# Nanobody substitutions against a cupin type-2 domain-containing protein

Target, a cupin type-2 domain-containing protein from Pseudomonadota: MSAANLLSPLPTAMPDEIVDTLLQHAALRIERIVSRGQHSAPDFWYDQDQAEWVLLIQGAARLEFAQRMVSLQAGDYLHIAAHEKHRVDWTDPEQDTVWLAVFY

Starting nanobody (numbered sequentially, not by an antibody scheme): QVQLQESGGGLVQAGGSLRLSCTVSGRILSNHAVGWFRQAAGKGREFVAAMIWSGSSAYHTDSVKGRFTISKDSAKNTMYLQMNSLKPEDTAVYYCAHSKNYRSFYYESYIDNWGQGTQVTVSS

The predicted pose of the binder on its target:
Amino acid sequence: MSAANLLSPLPTAMPDEIVDTLLQHAALRIERIVSRGQHSAPDFWYDQDQAEWVLLIQGAARLEFAQRMVSLQAGDYLHIAAHEKHRVDWTDPEQDTVWLAVFY
Amino acid sequence: QVQLQESGGGLVQAGGSLRLSCTVSGRILSNHAVGWFRQAAGKGREFVAAMIWSGSSAYHTDSVKGRFTISKDSAKNTMYLQMNSLKPEDTAVYYCAHSKNYRSFYYESYIDNWGQGTQVTVSS
């Protein structure tokens, strides 16, 4: 087997986020998400049945919660509880933002 | 190929309820989304509600918040839109929709497959 790299290769054109399932298991799901300026539409909120642990590997982003804005840079991670409403307020359009998300 | 069949539309009085169904055939992965758009006469299609096919998340537009509920019966591969407290402004053709990317479902340009639509008419 050979190692894979979450940061390479990335496409030149990216009209929509890239979402890859890295692992699907009964107890959890792991995704890579790549953003380049995409963000949640106005008044769109995630309300997830699964909790989420998310790490920003590269890039910059801002998440909005009911009462807080949370800015993220490379190396930052956070835990989002099940049903904790959130949305992606901003992702940096000048670089690729690579997320690793674990849903459980 | 993913195919979507809607049912359950019809005429209902304001304040009433209606449940739409969308039966899904074909291969849908856990991170795909299925949901609903609607199109009122003379307008473009607008997002209503969606869920990730795994059942892990659901979301909706503010105009239907608290009134519409999206759900899934996995045994029947059927998604439902329960519409309560209907208003004349909810009158539209409702389309079931599928996207390979759940994070972009809000925009109709990113929808991969559409149903044929079902008419909902809300009279005052």

All structures and binding outcomes here are computational predictions, not assay results.

## 1. N31Y/S56K/S57L

The N31Y/S56K/S57L variant is predicted to bind the target less well than its parent, the starting nanobody. In the parent, CDR1 Asn31 hydrogen-bonds to target Thr21, while in CDR2 Ser56 rests against target Gln50 and Ser57 grazes target Asp47 to Asp49. All three replacements are bulkier and may crowd the surface, but the variant cannot be placed reliably. The parent is kept.

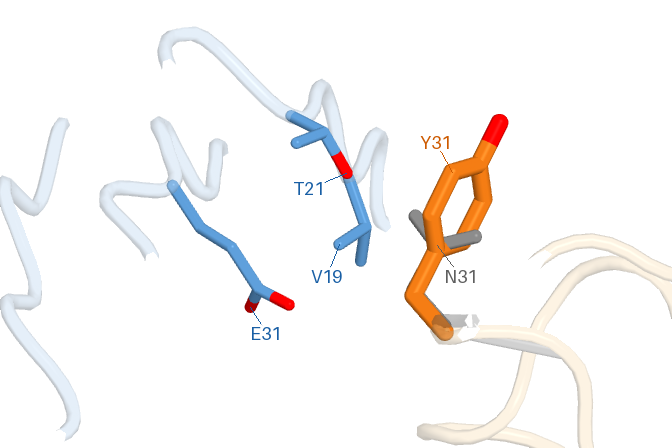
N31Y is shown near target Val19, Thr21 and Glu31, with the variant overlaid on the parent's pose (old side chain gray, new one orange, target residues blue). The close-ups each come from a single predicted structure, whose polar contacts are dashed; the text goes by what most predictions agree on, which may be fewer bonds.

## 2. A58F/F105I/Y107R

With A58F/F105I/Y107R, predicted binding goes up. CDR2 position 58 only brushes target Asp47 before and after, and CDR3 position 105 has no consistent partner. Tyr107 lay against target Ala41, whereas Arg107 just reaches target His39, and binder Asn101 loses its hydrogen bond to target Asp16. These contacts do not explain the gain. The variant becomes the parent.

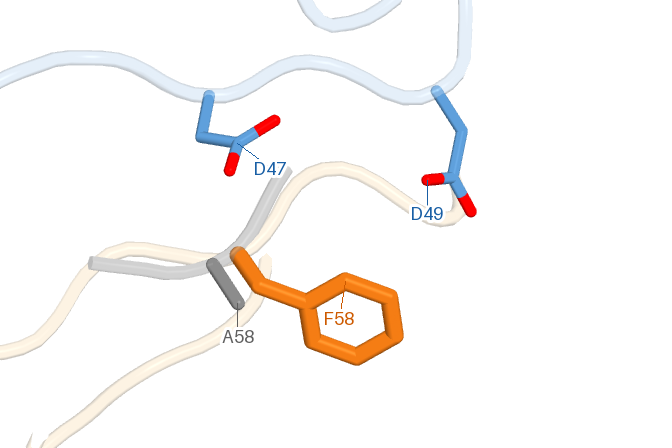
A58F is shown with target Asp47 and Asp49.

## 3. I52Y/S56Q

Versus the parent, I52Y/S56Q is expected to be the weaker binder. CDR2 Ile52 had no stable contact, whereas Tyr52 leans on target Arg29 and hydrogen-bonds to it and to target Glu31. Gln56 trades the serine's hydrogen bond with target Asp49 for bonds to target Arg29 and Gln50, and binder Asn101 regains target Asp16. Added hydrogen bonds thus do not guarantee a better prediction, and the Asp49 link may matter more. The parent stays.

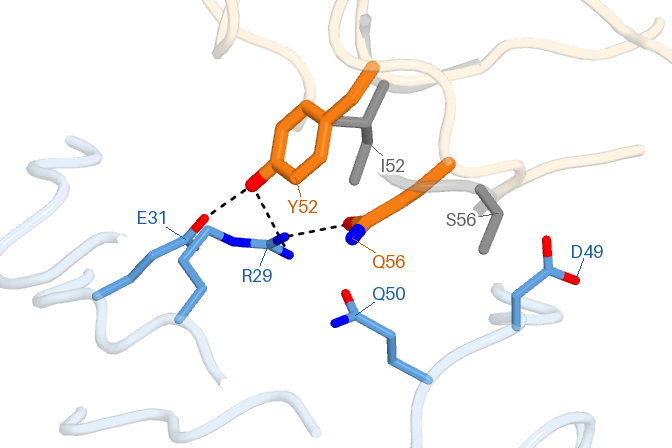
S56Q and I52Y are shown with target Arg29, Glu31, Asp49 and Gln50.

## 4. S56G/Y102F

The modelled interaction of S56G/Y102F loses much of the parent's strength. Each substitution removes a hydroxyl: binder Ser56 bonded to target Asp49, and CDR3 Tyr102 bonded to target Glu31 while lying against it and Val19. No dependable pose emerges. Phenylalanine keeps the ring, suggesting that the ring alone may be insufficient, although Gly56 could also be responsible. Neither is retained.

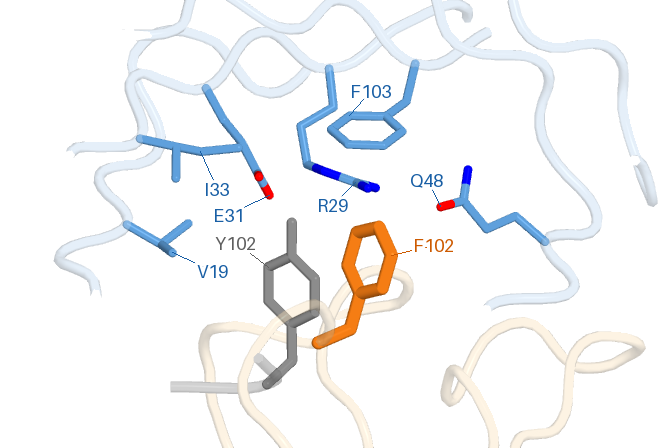
Y102F is shown among target Val19, Arg29, Glu31, Ile33, Gln48 and Phe103.

## 5. S30D/S54D/Y106G

When S30D/S54D/Y106G is introduced, predicted binding improves. CDR2 Asp54 turns a glancing contact with target Arg29 into a salt bridge, while CDR1 position 30 loses its faint contact with target Gln24. CDR3 Gly106 gives up the tyrosine's hydrogen bond to the target His39 backbone and most of its packing with target Ala41 and Phe44. Binder Ser56 now pairs backbones with target Asp49 and bonds to target Gln50. Charge pairing and a resettled CDR2 may outweigh the lost ring. All three substitutions are carried forward.

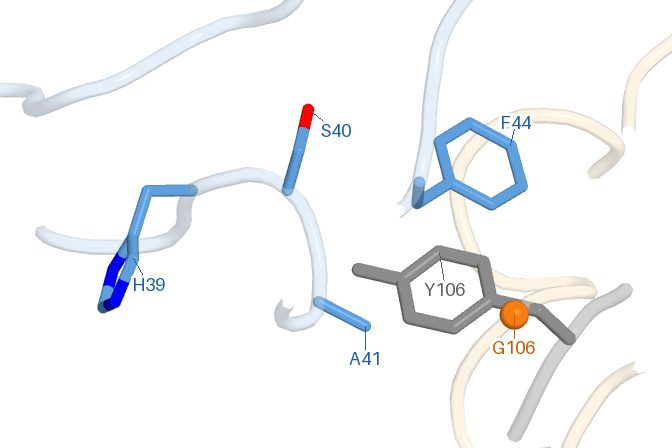
Y106G is shown with target His39, Ser40, Ala41 and Phe44.

## 6. F58L/Y59F/R103S

The F58L/Y59F/R103S variant is predicted to bind far worse. In the parent's CDR2, Phe58 pairs backbones with target Asp47 and covers Asp49, and Tyr59 sits against target Phe44 and Tyr46. CDR3 Arg103 forms a salt bridge with target Glu17 and lies across target Val19 and Ile33. Serine offers neither that charge nor that reach, a plausible cost, though the variant's placement is unresolved. It is discarded.

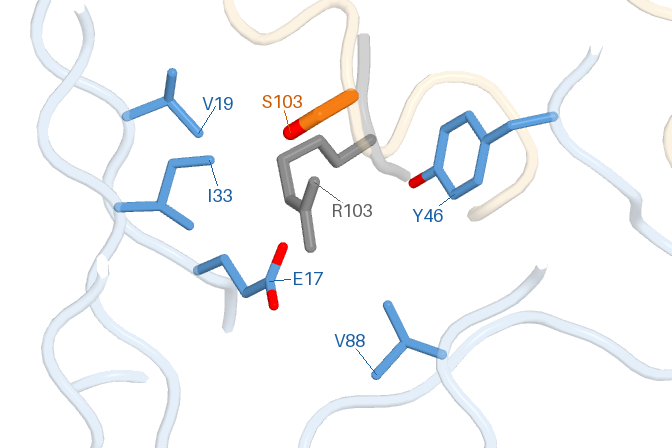
R103S is shown with target Glu17, Val19, Ile33, Tyr46 and Val88.

## 7. S57T/S104K

With S57T/S104K, computed binding drops sharply. Binder Ser57 nestled against target Gln48, and CDR3 Ser104 hydrogen-bonded to target Asp16. Lysine might seem to suit an aspartate, but the variant finds no convincing pose. The site may need a short hydrogen-bond donor, or threonine's extra methyl may crowd position 57. The parent is unchanged.

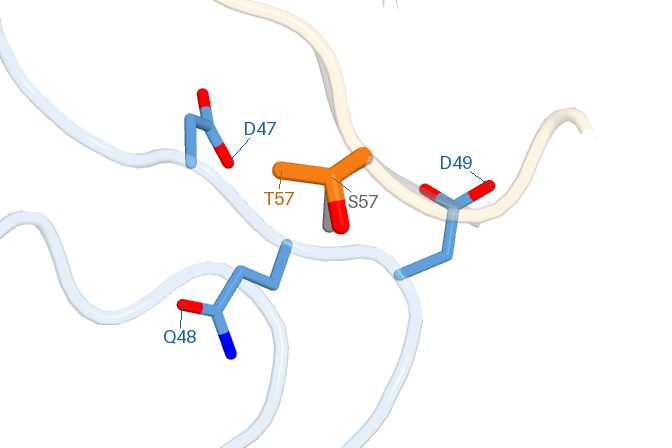
S57T is shown with target Asp47, Gln48 and Asp49.

## 8. N101G/R103T/S104E

Versus the parent, N101G/R103T/S104E is predicted to be a much weaker binder. CDR3 Asn101 bonded to target Asp16 and the Glu17 backbone, complementing binder Arg103 and Ser104 on the same acidic loop. The substitutions strip out these donors and the positive charge while adding a carboxylate, which would be expected to repel the loop. The variant has no trustworthy pose and is dropped.

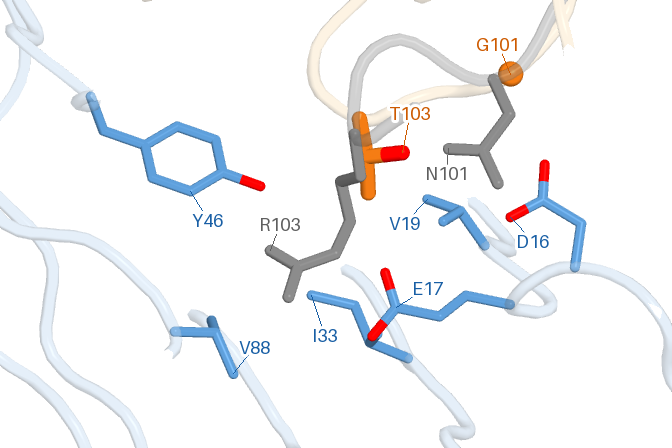
R103T and N101G are overlaid on the parent's pose with target Asp16, Glu17, Val19, Ile33, Tyr46 and Val88.

## 9. Y59R/G106K

The predicted interaction of Y59R/G106K is far weaker than the parent's. Binder Tyr59 met the rings of target Phe44 and Tyr46, and Gly106 skimmed target Ala41 and Phe44. Long, charged side chains seem a poor match for this largely nonpolar patch, although the variant's own contacts cannot be established. The parent remains.

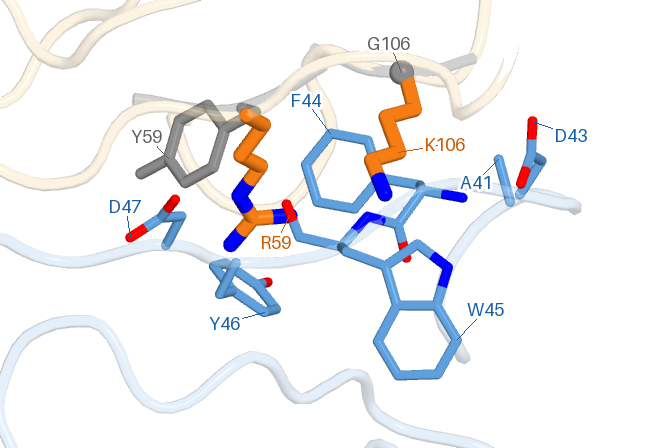
Y59R and G106K are overlaid on the parent's pose with target Ala41 and Asp43 to Asp47.

## 10. N31Y/Y102R/Y110F

When N31Y/Y102R/Y110F is introduced, modelled binding declines steeply. Each replaced residue made a hydrogen bond: Asn31 to target Thr21, Tyr102 to target Glu31, and CDR3 Tyr110 to the target Pro15 backbone. Phe110 lacks the hydroxyl, and Arg102 lacks the ring that met target Tyr46. Without a reliable pose these costs cannot be separated, and the variant is set aside.

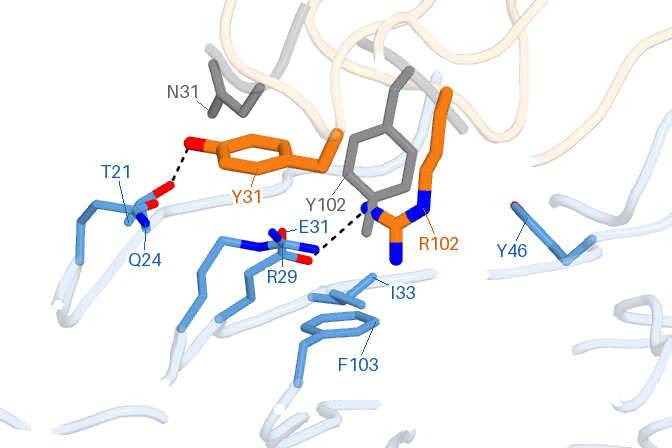
Y102R and N31Y are shown with target Thr21, Gln24, Arg29, Glu31, Ile33, Tyr46 and Phe103.

## 11. I52L/F58K/I105F

The I52L/F58K/I105F variant is expected to bind about as well as the parent. Leu52, like isoleucine, only grazes target Arg29, and Phe105 meets target Phe44 more lightly than Ile105 did. Lys58 loses the packing with target Asp49 but keeps the backbone bond to target Asp47, which may explain the tolerance there. Elsewhere, binder Ser56 loses its bond to target Gln50, Arg107 gains one to target His39, and Asn101 settles against target Asp16. The parent is kept.

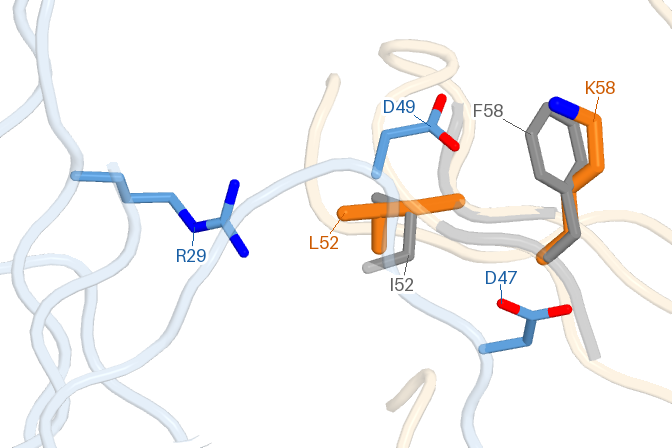
F58K and I52L are shown with target Arg29, Asp47 and Asp49.

## 12. Y59F/N101K/Y102R

With Y59F/N101K/Y102R, predicted binding falls markedly. Binder Asn101 and Tyr102 had bonded to the target's Asp16, Glu17 backbone and Glu31, while Tyr59 provided aromatic packing. New positive charges near these acids yield no settled pose, suggesting that shape and bond geometry count for more than charge alone. The variant is not retained.

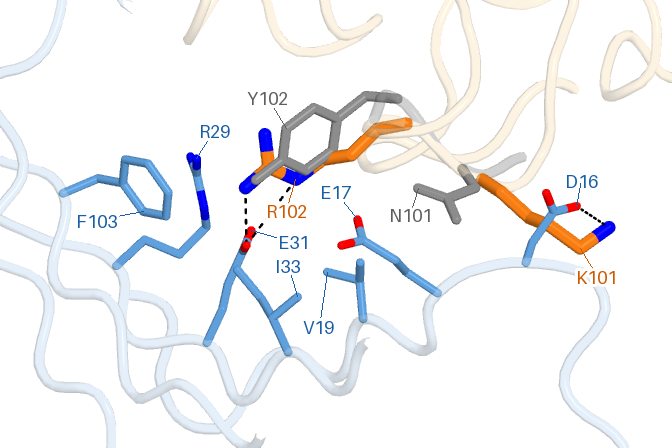
Y102R and N101K are shown with target Asp16, Glu17, Val19, Arg29, Glu31, Ile33 and Phe103.

## 13. S56R/Y59D/Y102N

Versus the parent, S56R/Y59D/Y102N is modelled as a far weaker binder. It removes both binder rings that met target Tyr46 and puts a long arginine where Ser56 fitted against target Asp49 and Gln50. Asn102 is probably too short to reproduce the tyrosine's bond to target Glu31, but the pose is too uncertain to tell. The parent stands.

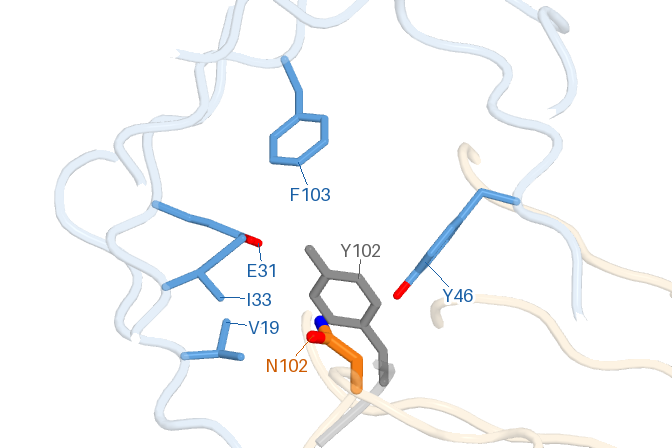
Y102N is overlaid on the parent's pose with target Val19, Glu31, Ile33, Tyr46 and Phe103.

## 14. S56R/F58H/Y102K

The computed interaction of S56R/F58H/Y102K weakens greatly. Arg56 still touches target Gln50 but loses the serine's hydrogen bonds. His58 bonds to target Asp49, while the backbone link to target Asp47 disappears. Lys102 forms a salt bridge with target Glu31 but gives up the ring's packing and approaches the like-charged target Arg29. Repulsion and lost backbone pairing plausibly outweigh the new bonds. The variant is discarded.

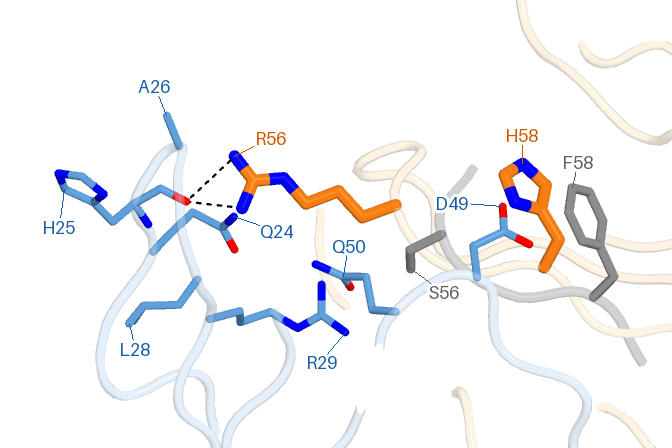
S56R and F58H are shown with target Gln24, His25, Ala26, Leu28, Arg29, Asp49 and Gln50.

## 15. Y59L/Y102F

When Y59L/Y102F is introduced, predicted binding declines heavily. Both side chains remain hydrophobic, but Leu59 has no ring for target Phe44 and Tyr46, and Phe102 cannot hydrogen-bond to target Glu31. No credible pose results, suggesting that nonpolar bulk cannot replace at least one of these tyrosines. The parent is unchanged.

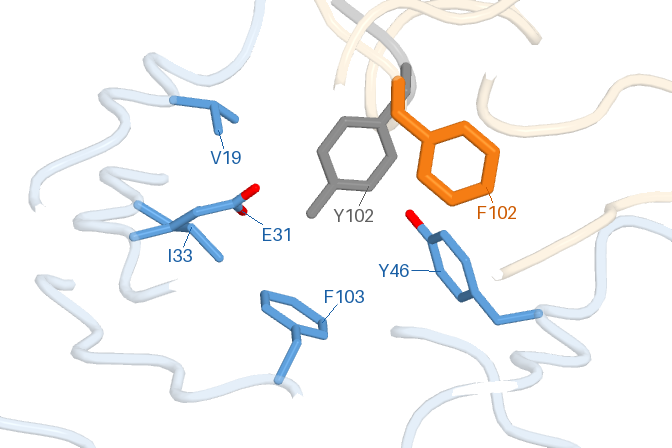
Y102F is shown with target Val19, Glu31, Ile33, Tyr46 and Phe103.

## 16. I52Y/S99A

The I52Y/S99A variant is predicted to bind better than the parent. Where Ile52 just brushed target Arg29, Tyr52 lies against it and hydrogen-bonds to it, while CDR3 position 99 has no lasting contact either way. Tyrosine suits arginine by offering both a flat face and a polar group, though an indirect effect of Ala99 remains possible. The loss in variant 3 may therefore reflect S56Q or its different parent. Both substitutions are carried forward.

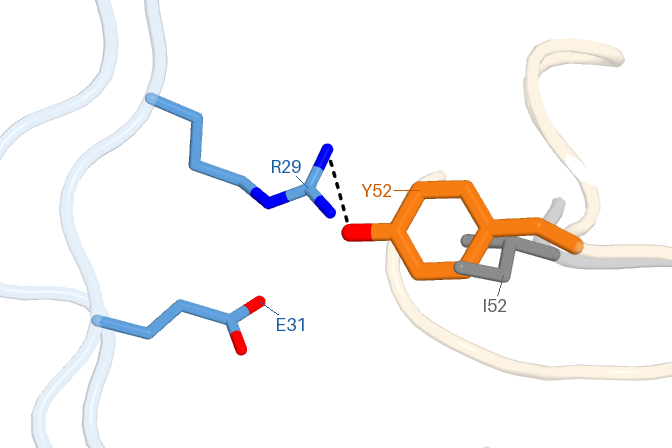
I52Y is shown with target Arg29 and Glu31.

## 17. Y52D/N101K

With Y52D/N101K, expected binding goes down substantially. Asp52 is opposite in charge to target Arg29 but lacks the ring that lay against it. Lys101 replaces the compact amide that bonded to target Asp16 and the Glu17 backbone. The variant cannot be positioned with confidence, again suggesting that complementary charge is not enough. The parent is kept.

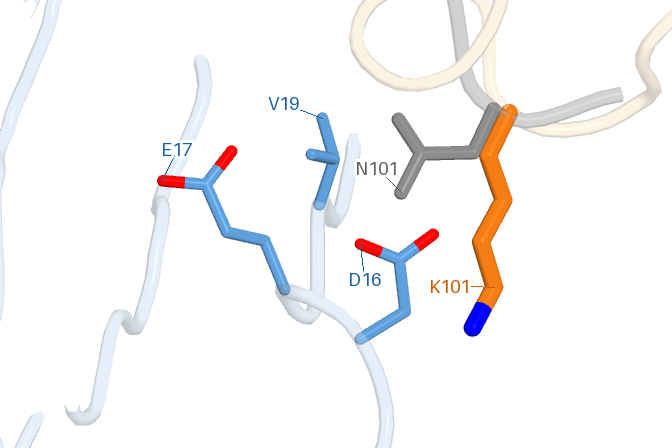
N101K is shown with target Asp16, Glu17 and Val19.

## Final design and target preferences

Variant 16 is the best overall. It carries S30D/I52Y/S54D/A58F/S99A/F105I/Y106G/Y107R and is predicted to bind far better than the starting nanobody, with a confidently modelled interface.

Final nanobody: QVQLQESGGGLVQAGGSLRLSCTVSGRILDNHAVGWFRQAAGKGREFVAAMYWDGSSFYHTDSVKGRFTISKDSAKNTMYLQMNSLKPEDTAVYYCAHAKNYRSIGRESYIDNWGQGTQVTVSS

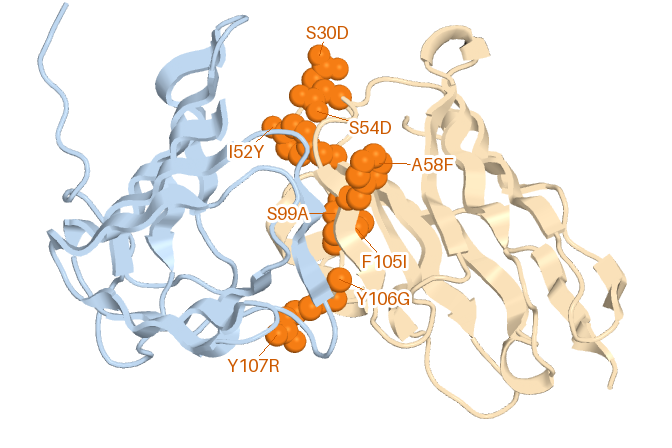
The whole final complex is shown with the target pale blue, the binder pale orange and the side chains that differ from the start as orange spheres.

Because substitutions were always combined, preferences at single positions are inferences. In CDR3, the predictions favor short hydrogen-bond donors, Asn101 and Ser104, at the target's Asp16–Glu17 loop, with Tyr110 alongside. They favor Arg103 for pairing with target Glu17 while covering Val19 and Ile33, and Tyr102 for bringing both ring and hydroxyl to target Glu31.

In CDR2, they favor Tyr52 against target Arg29, small serines at 56 and 57, and Tyr59 against target Phe44 and Tyr46. Binder residues 56, 58 and framework 60 pair backbones with target Asp49, Asp47 and Trp45, and the side chain at 58 appears to have some latitude. Binder Phe47 and Ile105 also meet target Phe44, and Arg107 bonds to the target His39–Ser40 backbone. The Asp54 salt bridge is not evident in the final model.

The predictions disfavor every tested variant that replaces binder Ser56, Ser57, Tyr59 or any residue from Asn101 to Ser104. Above all, they argue against exchanging a well-fitted hydrogen bond or aromatic ring for a charge simply because the nearby target residue carries the opposite one.